The target is an AlpA family transcriptional regulator from Victivallis.

Target sequence: MIQPKTLDTLIQLATPLVACGALEQSELDELKVAVRQSKEDEGPKFPRLVRIQEAADYLGVSKKAIHDYIKDGKLKRIKFGHRSARITADSIAQFLQDSQK

Starting nanobody, numbered sequentially along the chain: QVQLVESGGGLVQAGGSLTLSCVASGRTSSTKVMGWFRQAPGKEREFVAAIDGFLRSTNYADSVKGRFTISRDDAKNTVYLQMNSLKPEETAVYYCAAARSPFGIRSSSAYDYWGQGTQVTVSS

This is the structural model for those sequences.
């Protein structure tokens, strides 16, 4: 299968073809979508983590509310040592899906 | 304070493919979700797809799952909608929208900013 790096190279080579009229911009945009889809489909090697303050800012709530959601099992916390805690991005996504009813 | 400009609409035959683009400008850092809606003549505007850049997550209407793909290019402040296997029933004006809040993204009322729309016509 074609590697994502190869797709990136093809995009770089295709850009001047639009400038000279050998390729339509819409065709280049379709290629860019395919490349971005391929990269997104790889996914991370480990869970994506978000700081408590970032989760609070993103959801528009207080840090206390974030801690309450963790306590209630609505968000998942991962601790690193003594002072470091993070929220899994997947739990935030699930929280939003559950709230959209 | 956020401007959205759609492009890529046009005439396509049934079973064909089309890619829509939406370029955002202005105070784009305040928006958390970008989405696509569509409105056929005489019908209500309906949700098509949304993408959340913070969570890197996507959401699709059931009617388009597996055929449409939403993606984004953060460097260009651009969101794309790749539409494959198009059906005549999907003839509509497609609107790009942006929301400052991640809640309720399948409802048009959750979106604060709207583009002018781009016409997609799918011939049978």

Nothing here has been measured: the structures and all effects on binding are a model's predictions.

## Trial 1: Arg106→Asn

The binder's Arg106, in CDR3, only grazes the target's Gln100. Replacing it with Asn leaves predicted binding about the same. Asn106 forms a hydrogen bond to Gln100, but such a bond may gain little when both amides could otherwise bond to water. The starting design remains the running best.

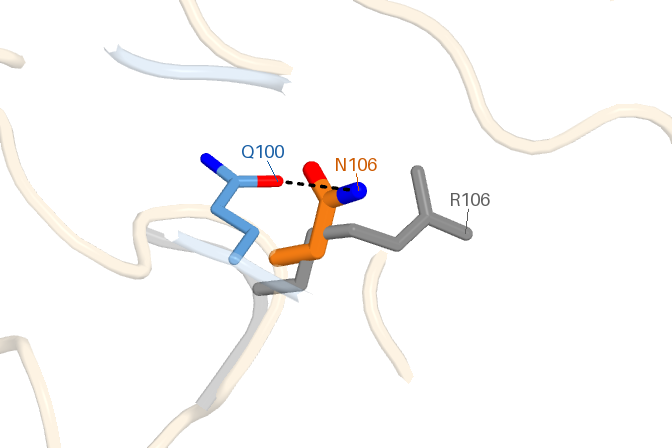
Arg106→Asn beside the target's Gln100, with the old side chain gray, the new one orange and target residues blue. Each close-up shows one of several predicted models, with close polar atoms joined by dashes; a bond that most other predictions lack is treated as absent in the text.

## Trial 2: Ile105→Leu

The neighboring Ile105 also brushes the target's Gln100. With Leu here, the design is about as likely to bind, by the model, and the edit is dropped. The pose shifts and Leu105 has no stable contact, suggesting that the original touch matters little.

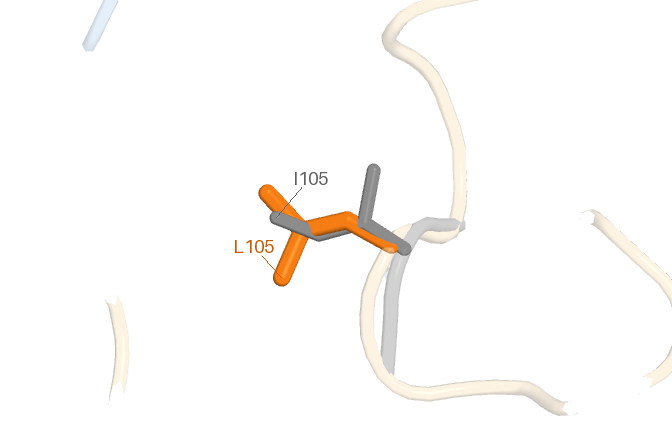
Ile105→Leu, with the old binder laid onto the new pose and no target residue close enough to draw.

## Trial 3: Asp52→Asn/Arg106→Leu

The binder's Asp52, in CDR2, hydrogen-bonds to and packs against the target's Tyr58, while Arg106 grazes Gln100. Together, Asn52 and Leu106 are predicted to diminish binding, and both are discarded. The model cannot place this variant reliably. A neutral amide may accept the tyrosine's hydrogen bond less well than a carboxylate does, though Leu106 could share the blame.

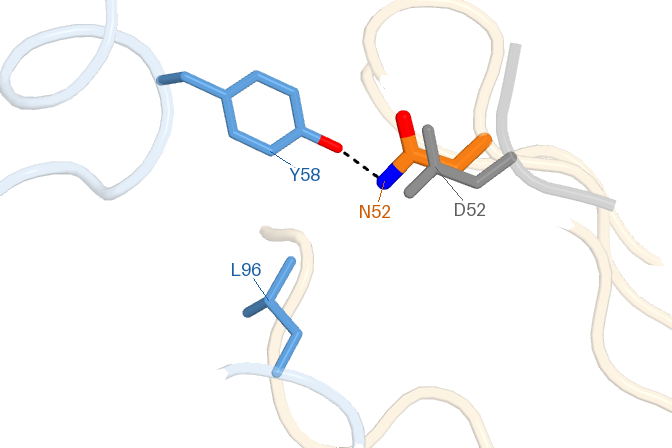
Asp52→Asn with the target's Tyr58 and Leu96.

## Trial 4: Gly104→Asn

Gly104, in the binder's CDR3, lies lightly against the target's Gln100. Giving it an Asn side chain is predicted to boost binding, and this becomes the running best. Asn104 makes light contact with the target's Ser99, Gln100 and Lys101, while the binder's Leu55 loses its packing on Ala89. A small polar group plausibly suits this polar end of the target chain.

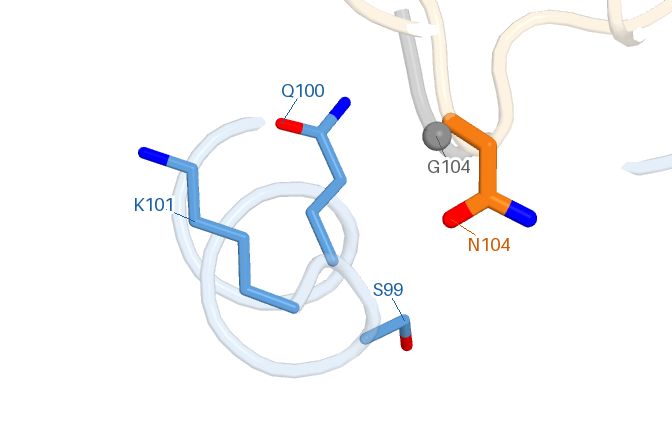
Gly104→Asn with the target's Ser99, Gln100 and Lys101.

## Trial 5: Leu55→Ile/Arg106→Asp

The binder's Leu55, in CDR2, rests on the target's helical residues Tyr58, Ile92 and Ala93; Arg106 now has no lasting contact. With Ile55 and Asp106, the design is less likely to bind, by the model, so the running best stands.

Ile55 keeps that packing, reaches Ala89 and bonds through its backbone to the target's Arg48, while Asp106 grazes Gln100. The binder's Phe54 and Arg56 also gain packing on the target's Glu54 and Arg48, respectively. These added contacts do not explain the decline, and neither edit can be singled out.

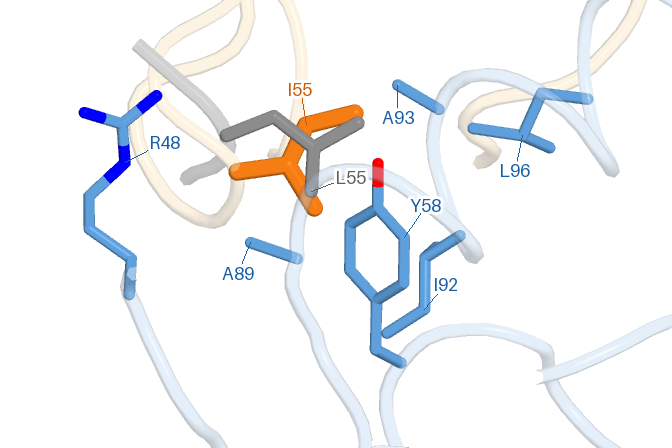
Leu55→Ile with the target's Arg48, Tyr58, Ala89, Ile92, Ala93 and Leu96.

## Trial 6: Leu55→Val

Here Leu55 alone is changed, again from its seat on the target's Tyr58, Ile92 and Ala93. Val is predicted to diminish binding and is not kept. It holds Ile92 and Ala93 but loses Tyr58. New contacts from the binder's Phe54 to the target's Glu54, and from the binder's Pro102 backbone to Gln100, do not compensate. Val and Ile both branch next to the backbone, so leucine's shape as well as its reach may matter.

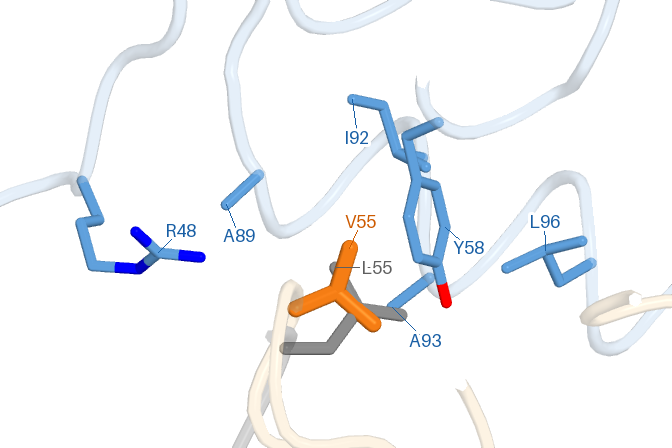
Leu55→Val with the target's Arg48, Tyr58, Ala89, Ile92, Ala93 and Leu96.

## Trial 7: Ile105→Val

The binder's Ile105, still just touching the target's Gln100, is shortened to Val. The model expects no real change in binding, and Ile stays. The pose shifts, with Val105 making the same faint contact. As with Leu, exact shape seems unimportant here.

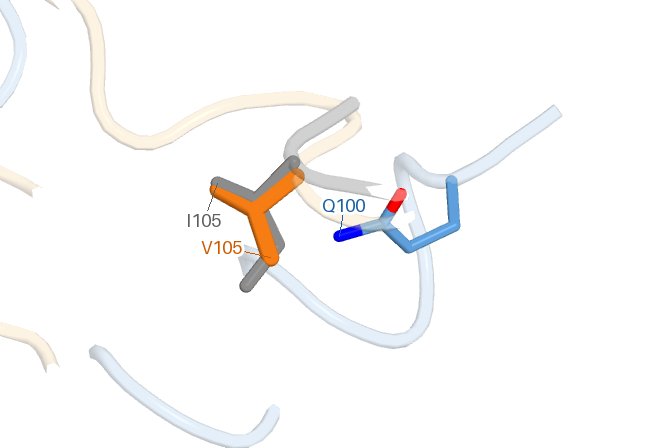
Ile105→Val beside the target's Gln100.

## Trial 8: Ser107→Arg/Ser109→Tyr

Neither of these serines in the binder's CDR3 holds a contact with the target. With Arg107 and Tyr109, the design is more likely to bind, by the model, and becomes the running best. Arg107 hydrogen-bonds to the backbone of the target's last residue, Lys101, and Tyr109 brushes the same residue. Longer side chains may bridge a gap that serine cannot, but the credit belongs to the pair.

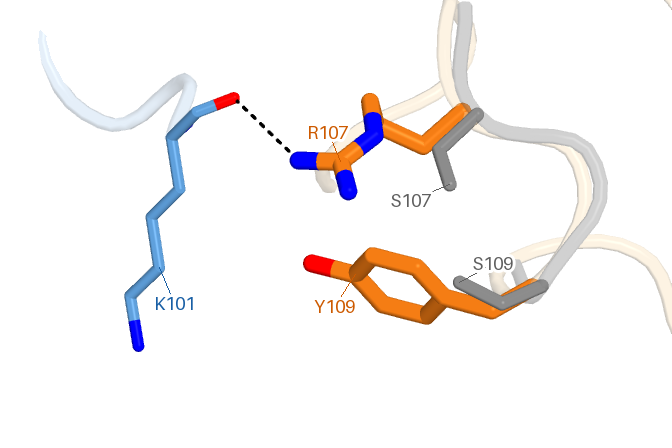
Ser107→Arg/Ser109→Tyr with the target's Lys101.

## Trial 9: Gly53→Phe

The binder's Gly53 lies in CDR2 and makes no stable target contact. Phe at this position is predicted to boost binding and joins the running best. It makes no stable contact either, so the contacts offer no explanation. One possibility is that replacing flexible glycine steadies the loop carrying Asp52, Phe54 and Leu55.

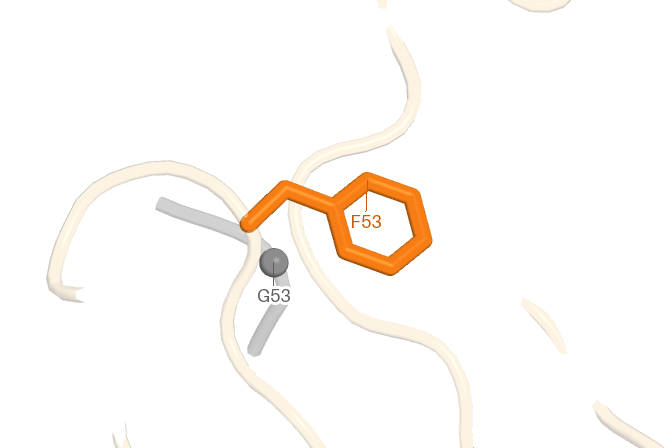
Gly53→Phe, with no target residue close enough to draw.

## Trial 10: Lys32→Trp/Asn104→Trp

The binder's Lys32, in CDR1, packs against the target's Tyr58, and in the running best Asn104 now hydrogen-bonds to the backbone of Lys101. Changing both to Trp leaves predicted binding roughly level, and the pair is not adopted.

Trp32 covers the target's Asp57 and Tyr58. Trp104 gives up the Lys101 bond, instead packing on Gln100 and bonding to it through its own backbone. The binder's Arg56 gains packing on Arg48, Phe103 trades Phe95 for Gln100, and Leu55 loses the Ala89 contact it had regained. Gains and losses may simply cancel.

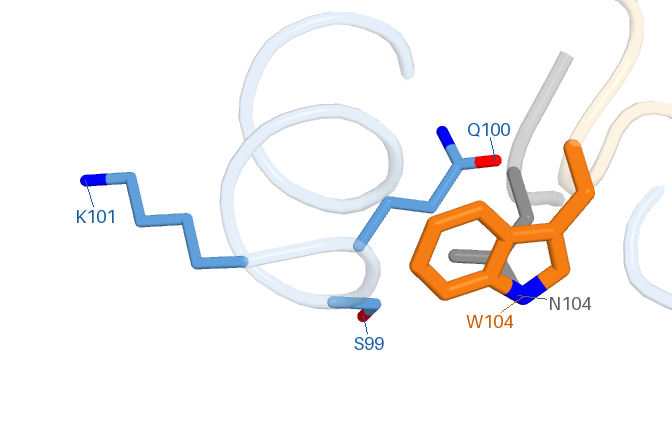
Asn104→Trp with the target's Ser99, Gln100 and Lys101.

## Trial 11: Ser57→Thr

Ser57, in the binder's CDR2, has no regular partner on the target. Thr makes the design neither more nor less likely to bind, by the model, and is set aside. Thr57 also stays clear of the target. The binder's Lys32 gains a hydrogen bond to the backbone of Tyr58, without apparent benefit.

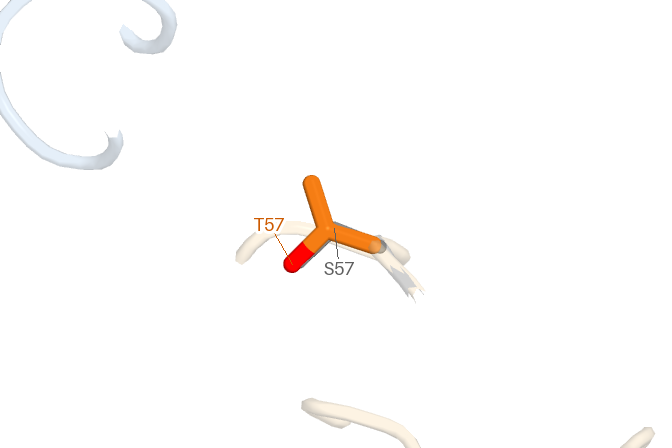
Ser57→Thr, with the old binder laid onto the new pose and no target residue close enough to draw.

## Trial 12: Met34→Val

The binder's Met34, in CDR1, holds no contact with the target. Predicted binding is essentially unchanged with Val, so Met remains. Val34 also sits away from the interface. This position usually faces a nanobody's core, which may accept either hydrophobic residue.

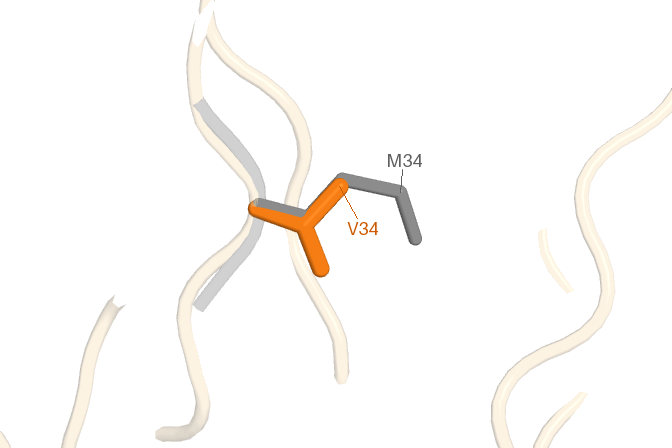
Met34→Val, with the old binder laid onto the new pose and no target residue close enough to draw.

## Trial 13: Pro102→Tyr

The binder's Pro102, in CDR3, nestles against the target's Tyr58 and Leu96. Tyr is predicted to diminish binding sharply and is rejected. No dependable pose emerges. Proline is compact and restrains the backbone, so a large aromatic ring probably crowds the site, loosens the loop, or both.

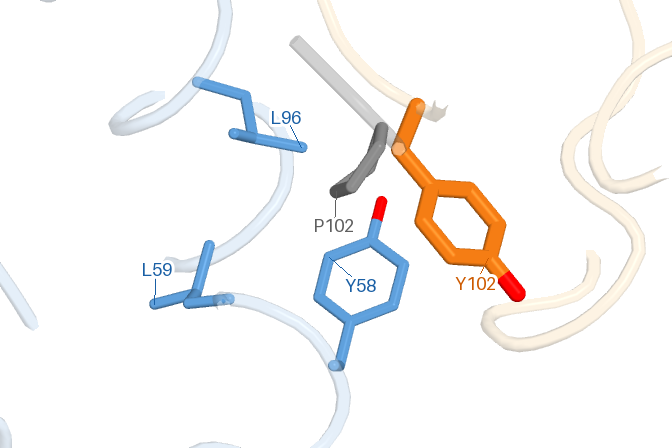
Pro102→Tyr with the target's Tyr58, Leu59 and Leu96.

## Trial 14: Asn104→His

The binder's Asn104, hydrogen-bonded to the backbone of the target's Lys101, becomes His. By the model, this design is less likely to bind, and Asn stays. His104 only skims Ser99 and Gln100, and the Lys101 bond is gone. Although histidine can form hydrogen bonds, its ring probably cannot reproduce the geometry of the smaller amide.

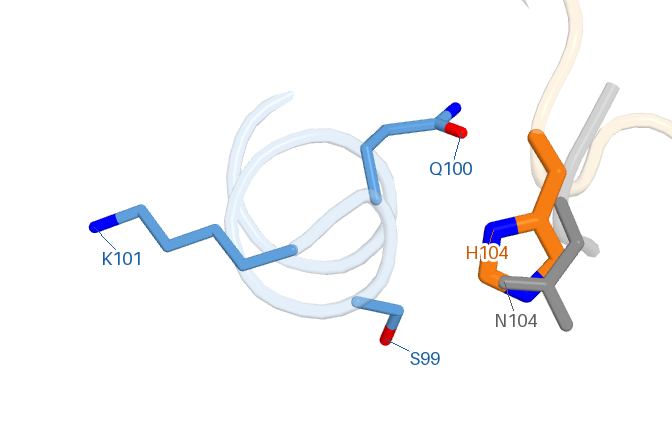
Asn104→His with the target's Ser99, Gln100 and Lys101.

## Trial 15: Phe103→Leu

Phe103, in the binder's CDR3, packs against the target's Leu59, Phe95, Leu96 and Ser99. Swapping it for Leu makes the design far less likely to bind, by the model, and the running best is unchanged. Leu103 retains only Leu96. Hydrophobicity alone appears insufficient: a broad, flat ring seems necessary to span this patch.

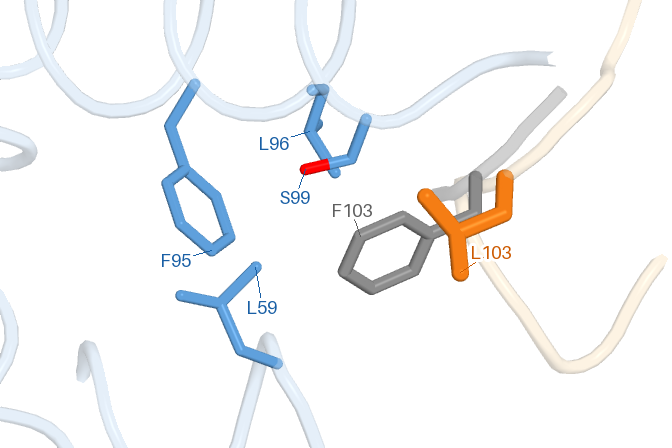
Phe103→Leu with the target's Leu59, Phe95, Leu96 and Ser99.

## Trial 16: Asn104→Trp

Trp now replaces the binder's Asn104, the partner of the target's Lys101 backbone, with Lys32 left in place. The edit is predicted to diminish binding and is dropped. Trp104 again packs on Gln100 and bonds to it through the backbone but, like His, loses Lys101, which may be the more valuable contact. Since the pair in trial 10 came out level, Trp32 may have offset this cost, though it has not been tried alone.

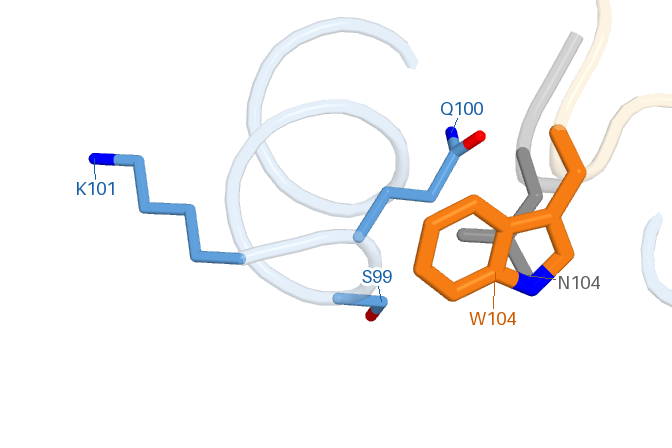
Asn104→Trp with the target's Ser99, Gln100 and Lys101.

## Trial 17: Phe54→Asp/Leu55→Gly

The binder's Phe54 packs on the target's Val50 and Tyr58, and its backbone bonds to Arg48. Beside it, Leu55 covers Tyr58, Ala89, Ile92 and Ala93. Asp54 and Gly55 together are predicted to diminish binding greatly, and neither is kept. The model finds no trustworthy pose. The pair removes much of CDR2's nonpolar surface and adds a charge, a likely mismatch for this largely hydrophobic patch, though their separate costs are unknown.

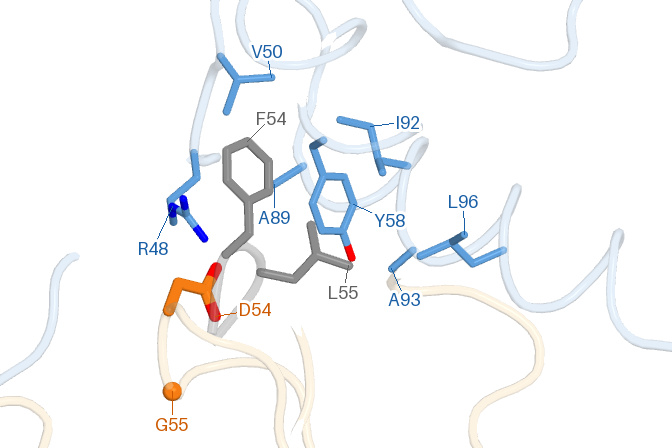
Phe54→Asp/Leu55→Gly, laid onto the earlier design's pose, with the target's Arg48, Val50, Tyr58, Ala89, Ile92, Ala93 and Leu96.

## Trial 18: Arg56→Glu

The binder's Arg56, in CDR2, sits near the target's Arg48, bringing two positive charges together. Reversing the charge with Glu has little effect on predicted binding, and Arg is retained. Glu56 only grazes Arg48, and the binder's Leu55 loses Ala89. Water may screen these charges enough that neither repulsion nor attraction counts for much.

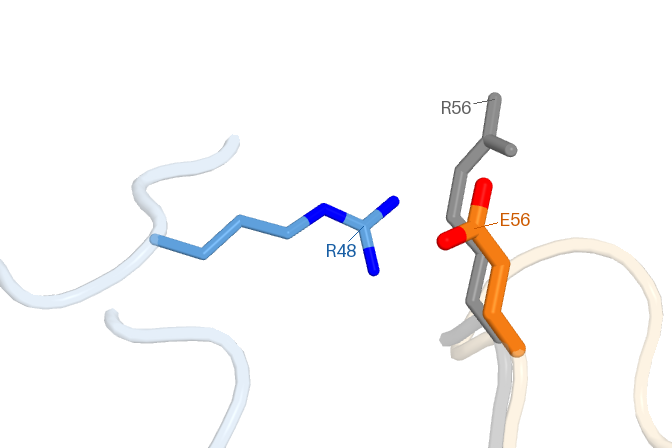
Arg56→Glu beside the target's Arg48.

## Trial 19: Phe54→Thr

The binder's Phe54, with its ring on the target's Val50 and Tyr58 and its backbone bonded to Arg48, is changed on its own to Thr. The design is much less likely to bind, by the model, and Phe stays. The variant cannot be placed with confidence. Thr could in principle make the same backbone bond, so the missing ring is the likelier cause, consistent with trial 17.

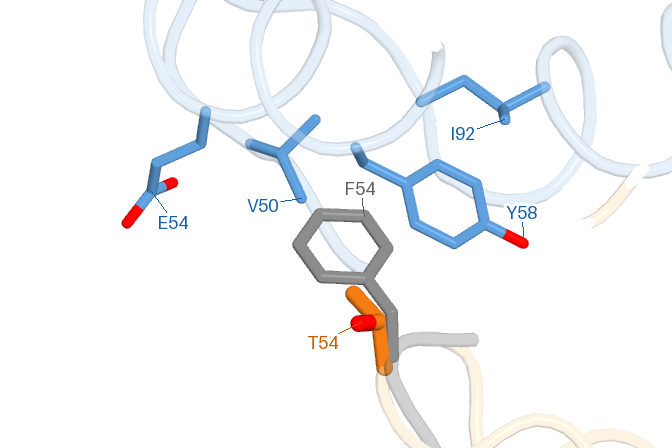
Phe54→Thr, laid onto the earlier design's pose, with the target's Val50, Glu54, Tyr58 and Ile92.

## The overall best

The best design comes from trial 9 and carries Gly53→Phe/Gly104→Asn/Ser107→Arg/Ser109→Tyr. By the model, it is far more likely to bind than the starting nanobody, and its interface is predicted with confidence.

Its sequence: QVQLVESGGGLVQAGGSLTLSCVASGRTSSTKVMGWFRQAPGKEREFVAAIDFFLRSTNYADSVKGRFTISRDDAKNTVYLQMNSLKPEETAVYYCAAARSPFNIRRSYAYDYWGQGTQVTVSS

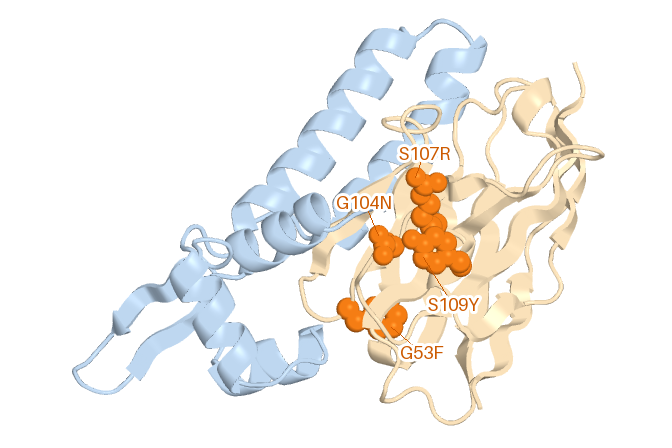
The whole final complex, with the target pale blue, the binder pale orange and side chains that differ from the start as orange spheres.

## What this target wants

The predictions favor a close fit around the target's Tyr58 and the neighboring hydrophobic surface. On the binder, that means aromatic rings at 54, against Val50 and Tyr58, and at 103, against Leu59, Phe95, Leu96 and Ser99. It also means Leu at 55, reaching Tyr58, Ala89, Ile92 and Ala93, and a compact Pro at 102, against Tyr58 and Leu96. The binder's Lys32 and Asp52 also meet Tyr58, though both were only changed in pairs.

At the target's chain end, the model prefers the binder's Asn104, whose small amide can bond to the Lys101 backbone. It also favors the Arg107/Tyr109 pair and Phe53, although none of these is among the final design's steady contacts.

The predictions argue against shrinking the binder's side chains at 54, 55 or 103, or placing bulky rings at 102 or 104. The single edits tried at 34, 56, 57, 105 and 106 make little difference, so an extra hydrogen bond or a better-matched charge at the rim is not in itself enough to improve predicted binding.